Minibinder variants against a bacterial XRE family transcriptional regulator

The binder covered the N-terminal surface of a bacterial XRE family transcriptional regulator: an extended tail and the short helices that follow it, where aromatic and aliphatic side chains lie among charged ones. The binder, 93 residues long, met this surface with its first and third helices.

Target sequence: MNIRRFDIAEYLDSEEMIAAYLSSVLEDGSAEEFIAALGDVARARGISELAEKTGLGRESLYKTLSGNSKPRFDTVLKIARGLGLELSLTAHV

Starting binder sequence: SERQIRMIERLEELRAMMQEKLRQALAAFYMPKTEEVLERMRQFIKDYKADLDEFESIINQDPDVYELYKKDFTGVMRFYKSLEKMLALKKAQ

Predicted structure:
């Protein structure tokens, strides 16, 4: 039997799916789950390219995006922008 | 066991079916907004949910199968929530 380990990055193949995925995590997930979700997107797009765009080392990116870290928010913004994402807020009424 | 092997084979089939429905819903998202397109998206999402419910039912029958597929389940559940968000966005266009 050929059982592959699941890697969600294999399903993140469009800009709209990536945005919807991250948005769904932000709605009802933890901060740690969101950081891990950014890691999923980073793997889908390429860790080496992200390292170049952010100026962060590959090992630092792996640790930051593990979901077990508590990165500073400026680090999170830098990573998101390096992935080509814009974060915005919508007020709920 | 032979029962576990059959469960795993069905789970792999369901995963492939859900991946195809996900792709089809995304393709419909990029089409011009019409009632036909919205109904196609709704139908793909409904069919995805049926597959997801069967997936969940199977993994809950056996603790060893659950452990093998719990990450897969989390991922496909997140994609379901993502598809619902995309349908809402399409309606708002």
């Amino acid at each position: 039997m050929n059982i592959r380990r699941f890697d969600i990055a294999e399903y993140l193949d469009s800009e709209e799916m990536i945005a919807a995925y991250l948005s769904s995590v932000l709605e009802d997930g933890s901060a740690e789950e969101f950081i891990a979700a950014l890691g999923d997107v980073a793997r889908a797009r390429g860790i080496s390219e992200l390292a170049e765009k952010t100026g962060l080392g590959r090992e630092s990116l792996y640790k930051t995006l593990s979901g077990n870290s508590k990165p500073r928010f400026d680090t999170v913004l830098k990573i998101a922008r390096g992935l080509g994402l814009e974060l915005s807020l919508t007020a709920h009424v | 066991s032979e029962r576990q092997i059959r469960m795993i084979e069905r789970l792999e089939e369901l995963r492939a079916m859900m991946q195809e429905k996900l792709r089809q819903a995304l393709a419909a998202f990029y089409m011009p907004k019409t009632e036909e397109v919205l109904e196609r998206m709704r139908q793909f999402i409904k069919d995805y949910k049926a597959d997801l419910d069967e997936f969940e039912s199977i993994i809950n029958q056996d603790p060893d199968v659950y452990e093998l597929y719990k990450k897969d389940f989390t991922g496909v559940m997140r994609f379901y929530k993502s598809l619902e968000k995309m349908l809402a966005l399409k309606k708002a266009q």

All structures and binding effects described here were computed rather than measured, so however reasonable they look, they remain predictions. Each mutant was made from the reference, the best design up to that point, and compared with it. The starting binder was the first reference.

Mutant 1. Arg15 to Lys in helix 1, with Met86 to Arg in helix 3, underperformed the reference in silico and was dropped. Binder Arg15 had donated a hydrogen bond to target Tyr11, and Met86 had rested against target Glu16 and Ala20. The mutant could not be placed reliably on the target, so its contacts were unknown, and neither mutation could be singled out.

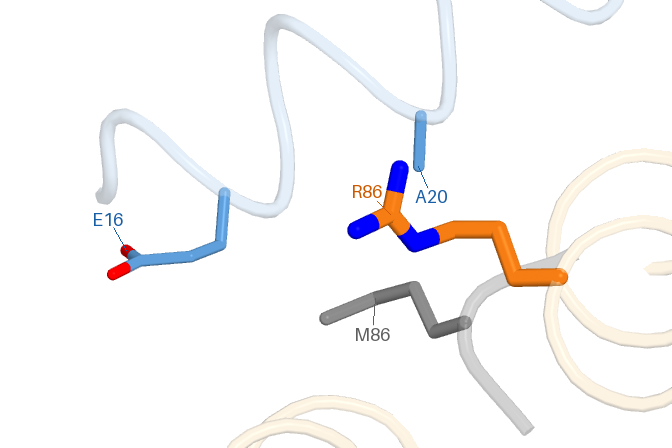
Binder Met86 to Arg beside target Glu16 and Ala20, with the old side chain in gray, the new one in orange and target residues in blue. Throughout, dashed lines are the polar contacts of just the one model drawn; the text goes by what most predictions agree on, which may be fewer bonds.

Mutant 2. Gly75 to Leu and Arg78 to Phe, both in helix 3, together underperformed in silico, leaving the reference unchanged. Gly75 had only grazed target Phe6 and Ile8. Arg78 had lain against target Tyr21 and Val25, hydrogen-bonded to the Ser24 backbone and formed salt bridges with Asp28 and Glu33. No dependable model of the complex emerged to show what the new side chains did.

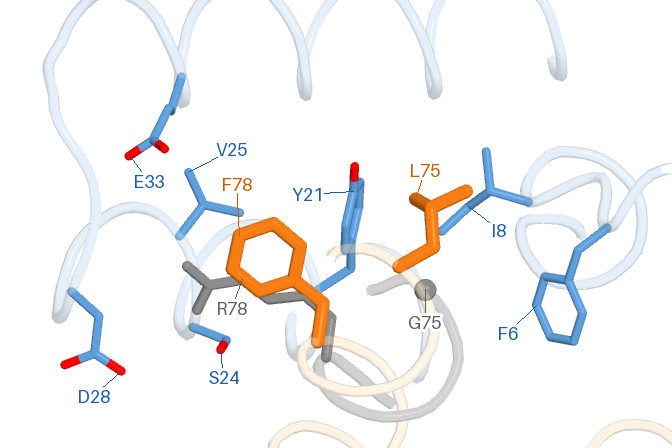
Binder Arg78 to Phe and Gly75 to Leu, with target Phe6, Ile8, Tyr21, Val25, Asp28 and Glu33.

Mutant 3. Arg78 to Phe alone outperformed the reference by a wide margin in silico and replaced it. The ring gave up arginine's salt bridges and settled against target Tyr21, Ser24, Val25, Asp28, Gly29 and Glu33, while binder Gln19 and Val76 gained contact with target Phe6. Despite its acidic rim, this patch apparently suited an aromatic ring better than a positive charge. The comparison also implicated Leu75 in the previous result, perhaps because it lacked room.

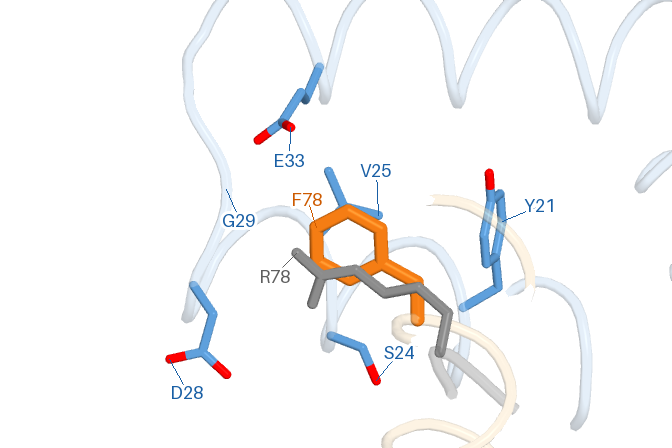
Binder Arg78 to Phe among target Tyr21, Ser24, Val25, Asp28, Gly29 and Glu33.

Mutant 4. With Asp72 to Tyr and Phe79 to Tyr in helix 3, the binder underperformed heavily in silico, and neither was kept. Position 72 shifted from target Arg5 to Phe6. Binder Phe79 had touched target Phe6, Ile8, Tyr11, Met17 and Tyr21, whereas Tyr79 lost Phe6 and Tyr21 and hydrogen-bonded to the Tyr11 backbone. A hydroxyl may have been costly in so hydrophobic a site, although Tyr72 could also have been responsible.

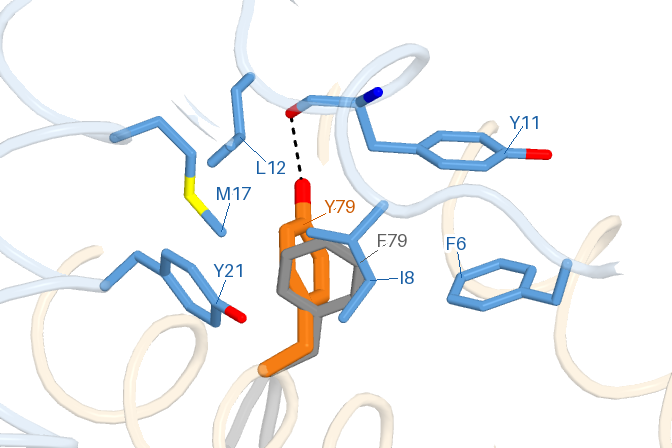
Binder Phe79 to Tyr, with target Phe6, Ile8, Tyr11, Leu12, Met17 and Tyr21.

Mutant 5. Ser82 to Ile in helix 3 greatly underperformed in silico and was discarded. The serine had fitted against target Met17 and Ala20, its backbone hydrogen-bonded to target Ser24. The mutant's position on the target was uncertain, but a bulkier, branched side chain plausibly kept the helices from approaching closely.

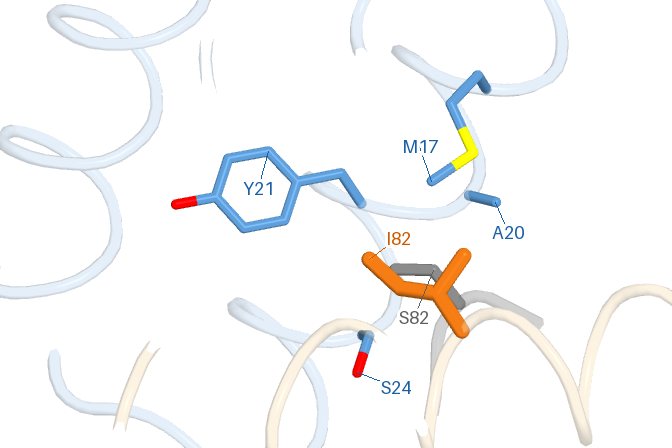
Binder Ser82 to Ile opposite target Met17, Ala20, Tyr21 and Ser24.

Mutant 6. Leu22 to Val in helix 1 performed about as well as the reference in silico, so leucine stayed. Both side chains leaned on target Tyr11, which suggested that the shorter aliphatic group was enough for this contact.

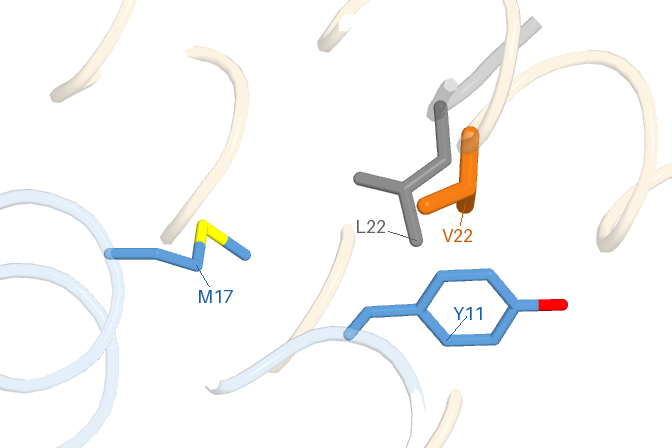
Binder Leu22 to Val near target Tyr11 and Met17.

Mutant 7. Tyr69 to Val and Phe78 to Lys, both in helix 3, gave a mutant that far underperformed in silico and was set aside. Tyr69 had touched target Ile3, and Phe78 had covered the patch around target Tyr21 and Val25. No trustworthy binding geometry was obtained. The result agreed with a preference for a ring over a positive charge at 78, but the loss of Tyr69 may have contributed.

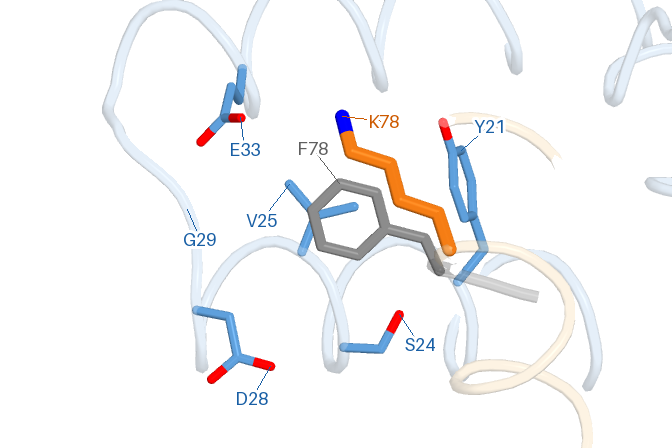
Binder Phe78 to Lys, with target Tyr21, Ser24, Val25, Asp28, Gly29 and Glu33.

Mutant 8. Tyr30 to Lys in helix 1 outperformed in silico and entered the reference. The tyrosine had hydrogen-bonded to target Ser14 and Glu16, and the lysine instead formed a salt bridge with Asp13 in the target's loop. A flexible, positively charged side chain probably complemented this acidic stretch better.

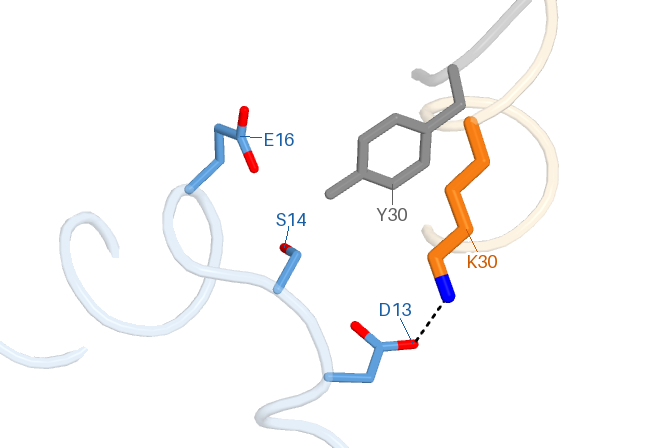
Binder Tyr30 to Lys beside target Asp13, Ser14 and Glu16.

Mutant 9. Pairing Val76 to Met with Met86 to Arg in helix 3 made the binder underperform in silico, and the reference stood. Position 76 still touched target Phe6. Arg86 kept target Glu16 and Met17 but lost Ala20, and formed no salt bridge in return. Elsewhere, contacts with the target's tail were both gained and lost. Arg86 had now appeared in two underperforming mutants, hinting that a nonpolar residue fitted better, though it was never tested alone.

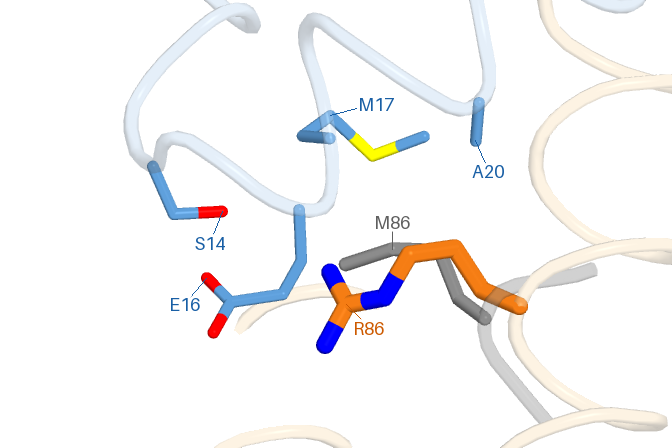
Binder Met86 to Arg, with target Ser14, Glu16, Met17 and Ala20.

Mutant 10. Phe78 to Tyr came out roughly level with the reference in silico and was not adopted. The ring stayed against target Tyr21, Ser24 and Val25, lost Asp28, and added hydrogen bonds to Glu33 and the Gly29 backbone. Those bonds may only have repaid the cost of taking the hydroxyl out of water, leaving the ring as the useful feature.

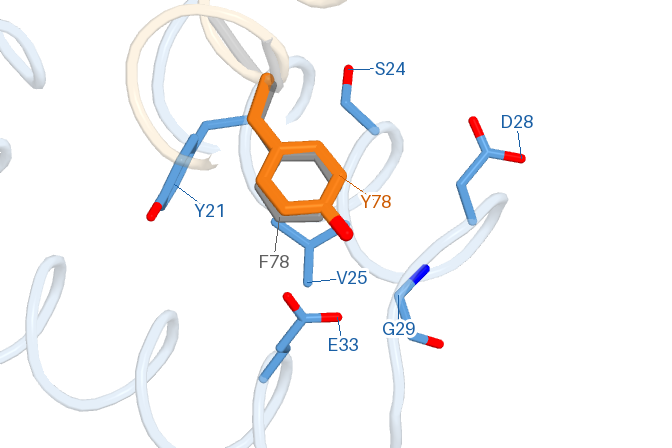
Binder Phe78 to Tyr among target Tyr21, Ser24, Val25, Asp28, Gly29 and Glu33.

Mutant 11. Gln19 to Glu in helix 1 and Val76 to Leu in helix 3 jointly outperformed in silico, and both were carried forward. Glu19 kept glutamine's contacts with target Phe6 and Tyr11, adding a hydrogen bond to Tyr11 and a salt bridge with Arg4, although it lay near the like charge of target Glu10. Leu76, like valine, touched target Phe6. Binder Ile8 and Glu12 also gained contacts with the tail. Either the new polar bonds or a closer fit around Phe6 could have explained the gain.

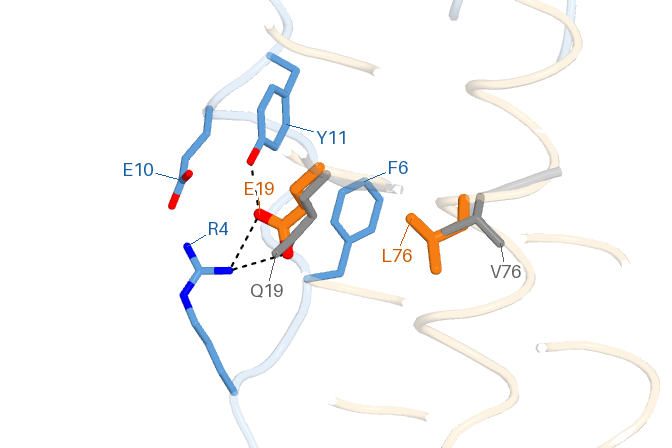
Binder Gln19 to Glu and Val76 to Leu, with target Arg4, Phe6, Glu10 and Tyr11.

Mutant 12. Glu19 to Thr made little difference in silico, so glutamate remained. Threonine preserved the packing against target Phe6 and Tyr11 but lost the salt bridge and hydrogen bond, along with the close approach to target Glu10. The tail contacts just gained by binder Ile8 and Glu12 went too. These interactions therefore seemed dispensable, which pointed toward Leu76 in the previous gain without proving its role.

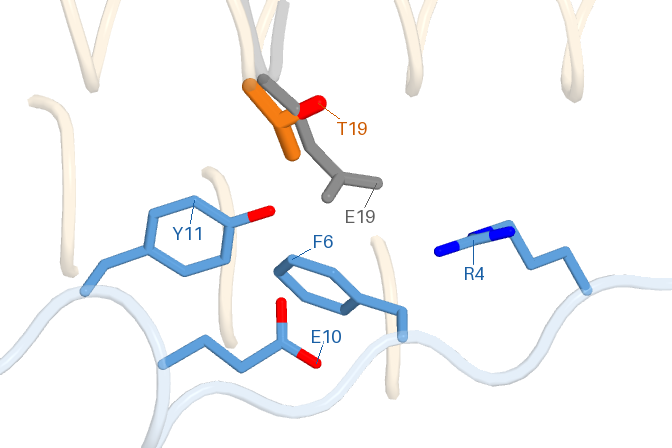
Binder Glu19 to Thr near target Arg4, Phe6, Glu10 and Tyr11.

Mutant 13. Phe79 to Ala and Lys85 to Arg, both in helix 3, outperformed in silico as a pair and gave the new reference. Arg85 kept lysine's salt bridge with target Glu27 and its contacts with Ala20 and Ser23, and now hydrogen-bonded to Ser24. Ala79 retained only target Phe6 from the phenylalanine's broad hydrophobic footprint. Meanwhile, binder Glu9 reached target Met1, and Asp72 engaged target Arg5 and the Phe6 backbone. Removing the ring may have let the tail settle differently, but the contacts did not clearly explain the gain, and the mutations were not separated.

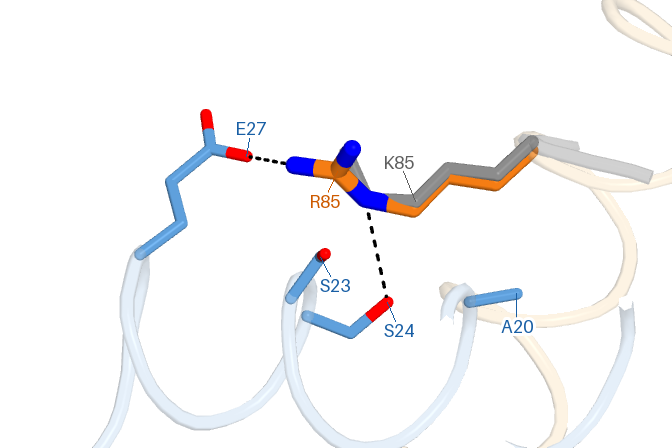
Binder Lys85 to Arg alongside target Ala20, Ser23, Ser24 and Glu27.

Mutant 14. Glu12 to Gln in helix 1 essentially tied with the reference in silico and was not retained. Both residues touched target Ile3 and hydrogen-bonded to the Arg4 backbone, so the negative charge appeared unnecessary.

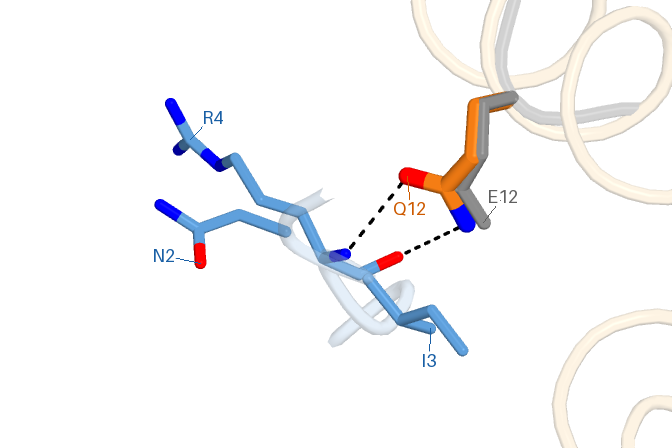
Binder Glu12 to Gln beside target Asn2, Ile3 and Arg4.

Mutant 15. After Arg15 to Glu in helix 1, performance in silico was about unchanged, and arginine stayed. Arg15 had lain against target Arg4 and Phe6, hydrogen-bonding to the Arg4 backbone despite the like charges. Glu15 touched Phe6 and bonded to its backbone instead. Relief of the repulsion may have offset the lost Arg4 contacts.

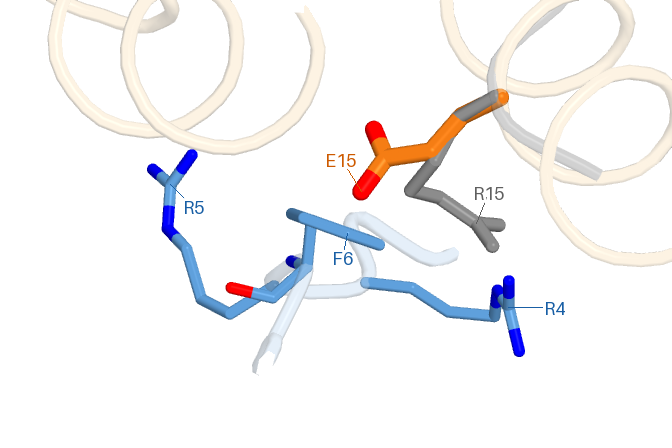
Binder Arg15 to Glu, with target Arg4, Arg5 and Phe6.

Mutant 16. Met86 to Ile with Leu89 to His, in helix 3, was on a par with the reference in silico, and neither was taken up. Ile86 reproduced methionine's contacts with target Glu16, Met17 and Ala20. His89 lost leucine's contact with Glu16 and found no lasting partner, while binder Lys90 gained a salt bridge to that glutamate. Binder Phe29 and Ala79 lost their packing against target Glu16 and Phe6, respectively. The gains and losses apparently balanced.

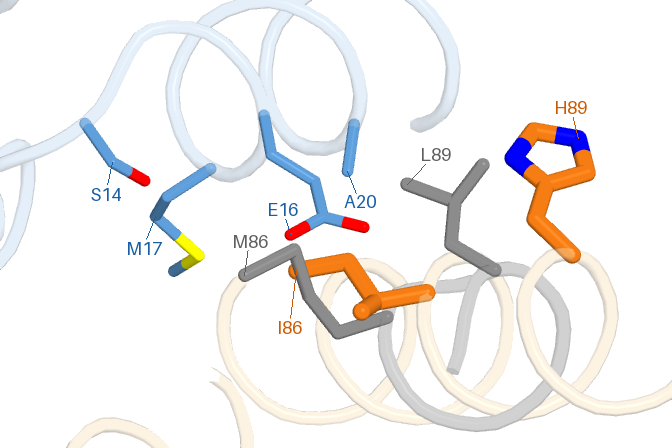
Binder Met86 to Ile and Leu89 to His, with target Ser14, Glu16, Met17 and Ala20.

The best design overall was mutant 13, which carried Gln19 to Glu, Tyr30 to Lys, Val76 to Leu, Arg78 to Phe, Phe79 to Ala and Lys85 to Arg. It far outperformed the starting binder in silico, and its interface was predicted with confidence.

Final binder sequence: SERQIRMIERLEELRAMMEEKLRQALAAFKMPKTEEVLERMRQFIKDYKADLDEFESIINQDPDVYELYKKDFTGLMFAYKSLERMLALKKAQ

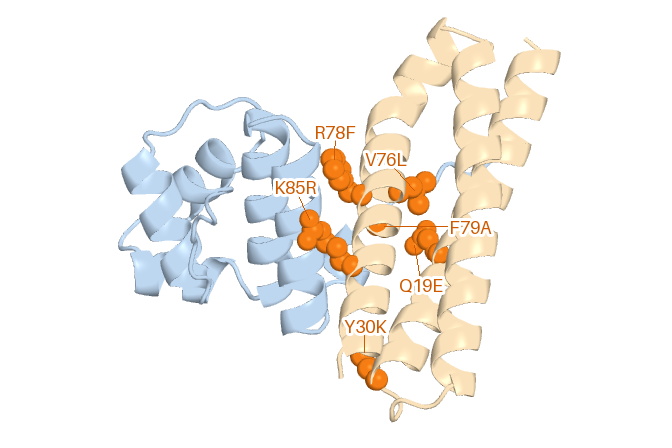
The whole final complex, with the target in pale blue, the binder in pale orange and side chains that differ from the start as orange spheres.

Against this target, the predictions most clearly favored an aromatic ring, Phe or Tyr, at binder position 78 over target Tyr21 and Val25, and a small residue such as Ser at 82 against target Met17 and Ala20. They also favored Lys at 30, within reach of target Asp13. Leu76 on target Phe6 was favored together with Glu19, and Ala79 together with Arg85 near target Ser24 and Glu27. Elsewhere the models accepted alternatives that preserved packing: Glu or Gln at binder position 12, Arg or Glu at 15, Glu or Thr at 19, Leu or Val at 22, and probably Met or Ile at 86.

The predictions argued against a positive charge at binder position 78 and against bulky side chains at 75 and 82. Arg86 and the pairing of Tyr72 with Tyr79 also looked unfavorable, on the weaker evidence of double mutants. Overall, they favored a close, uncrowded fit over the target's hydrophobic residues, with positive side chains at the acidic edges formed by target Asp13 and Glu27.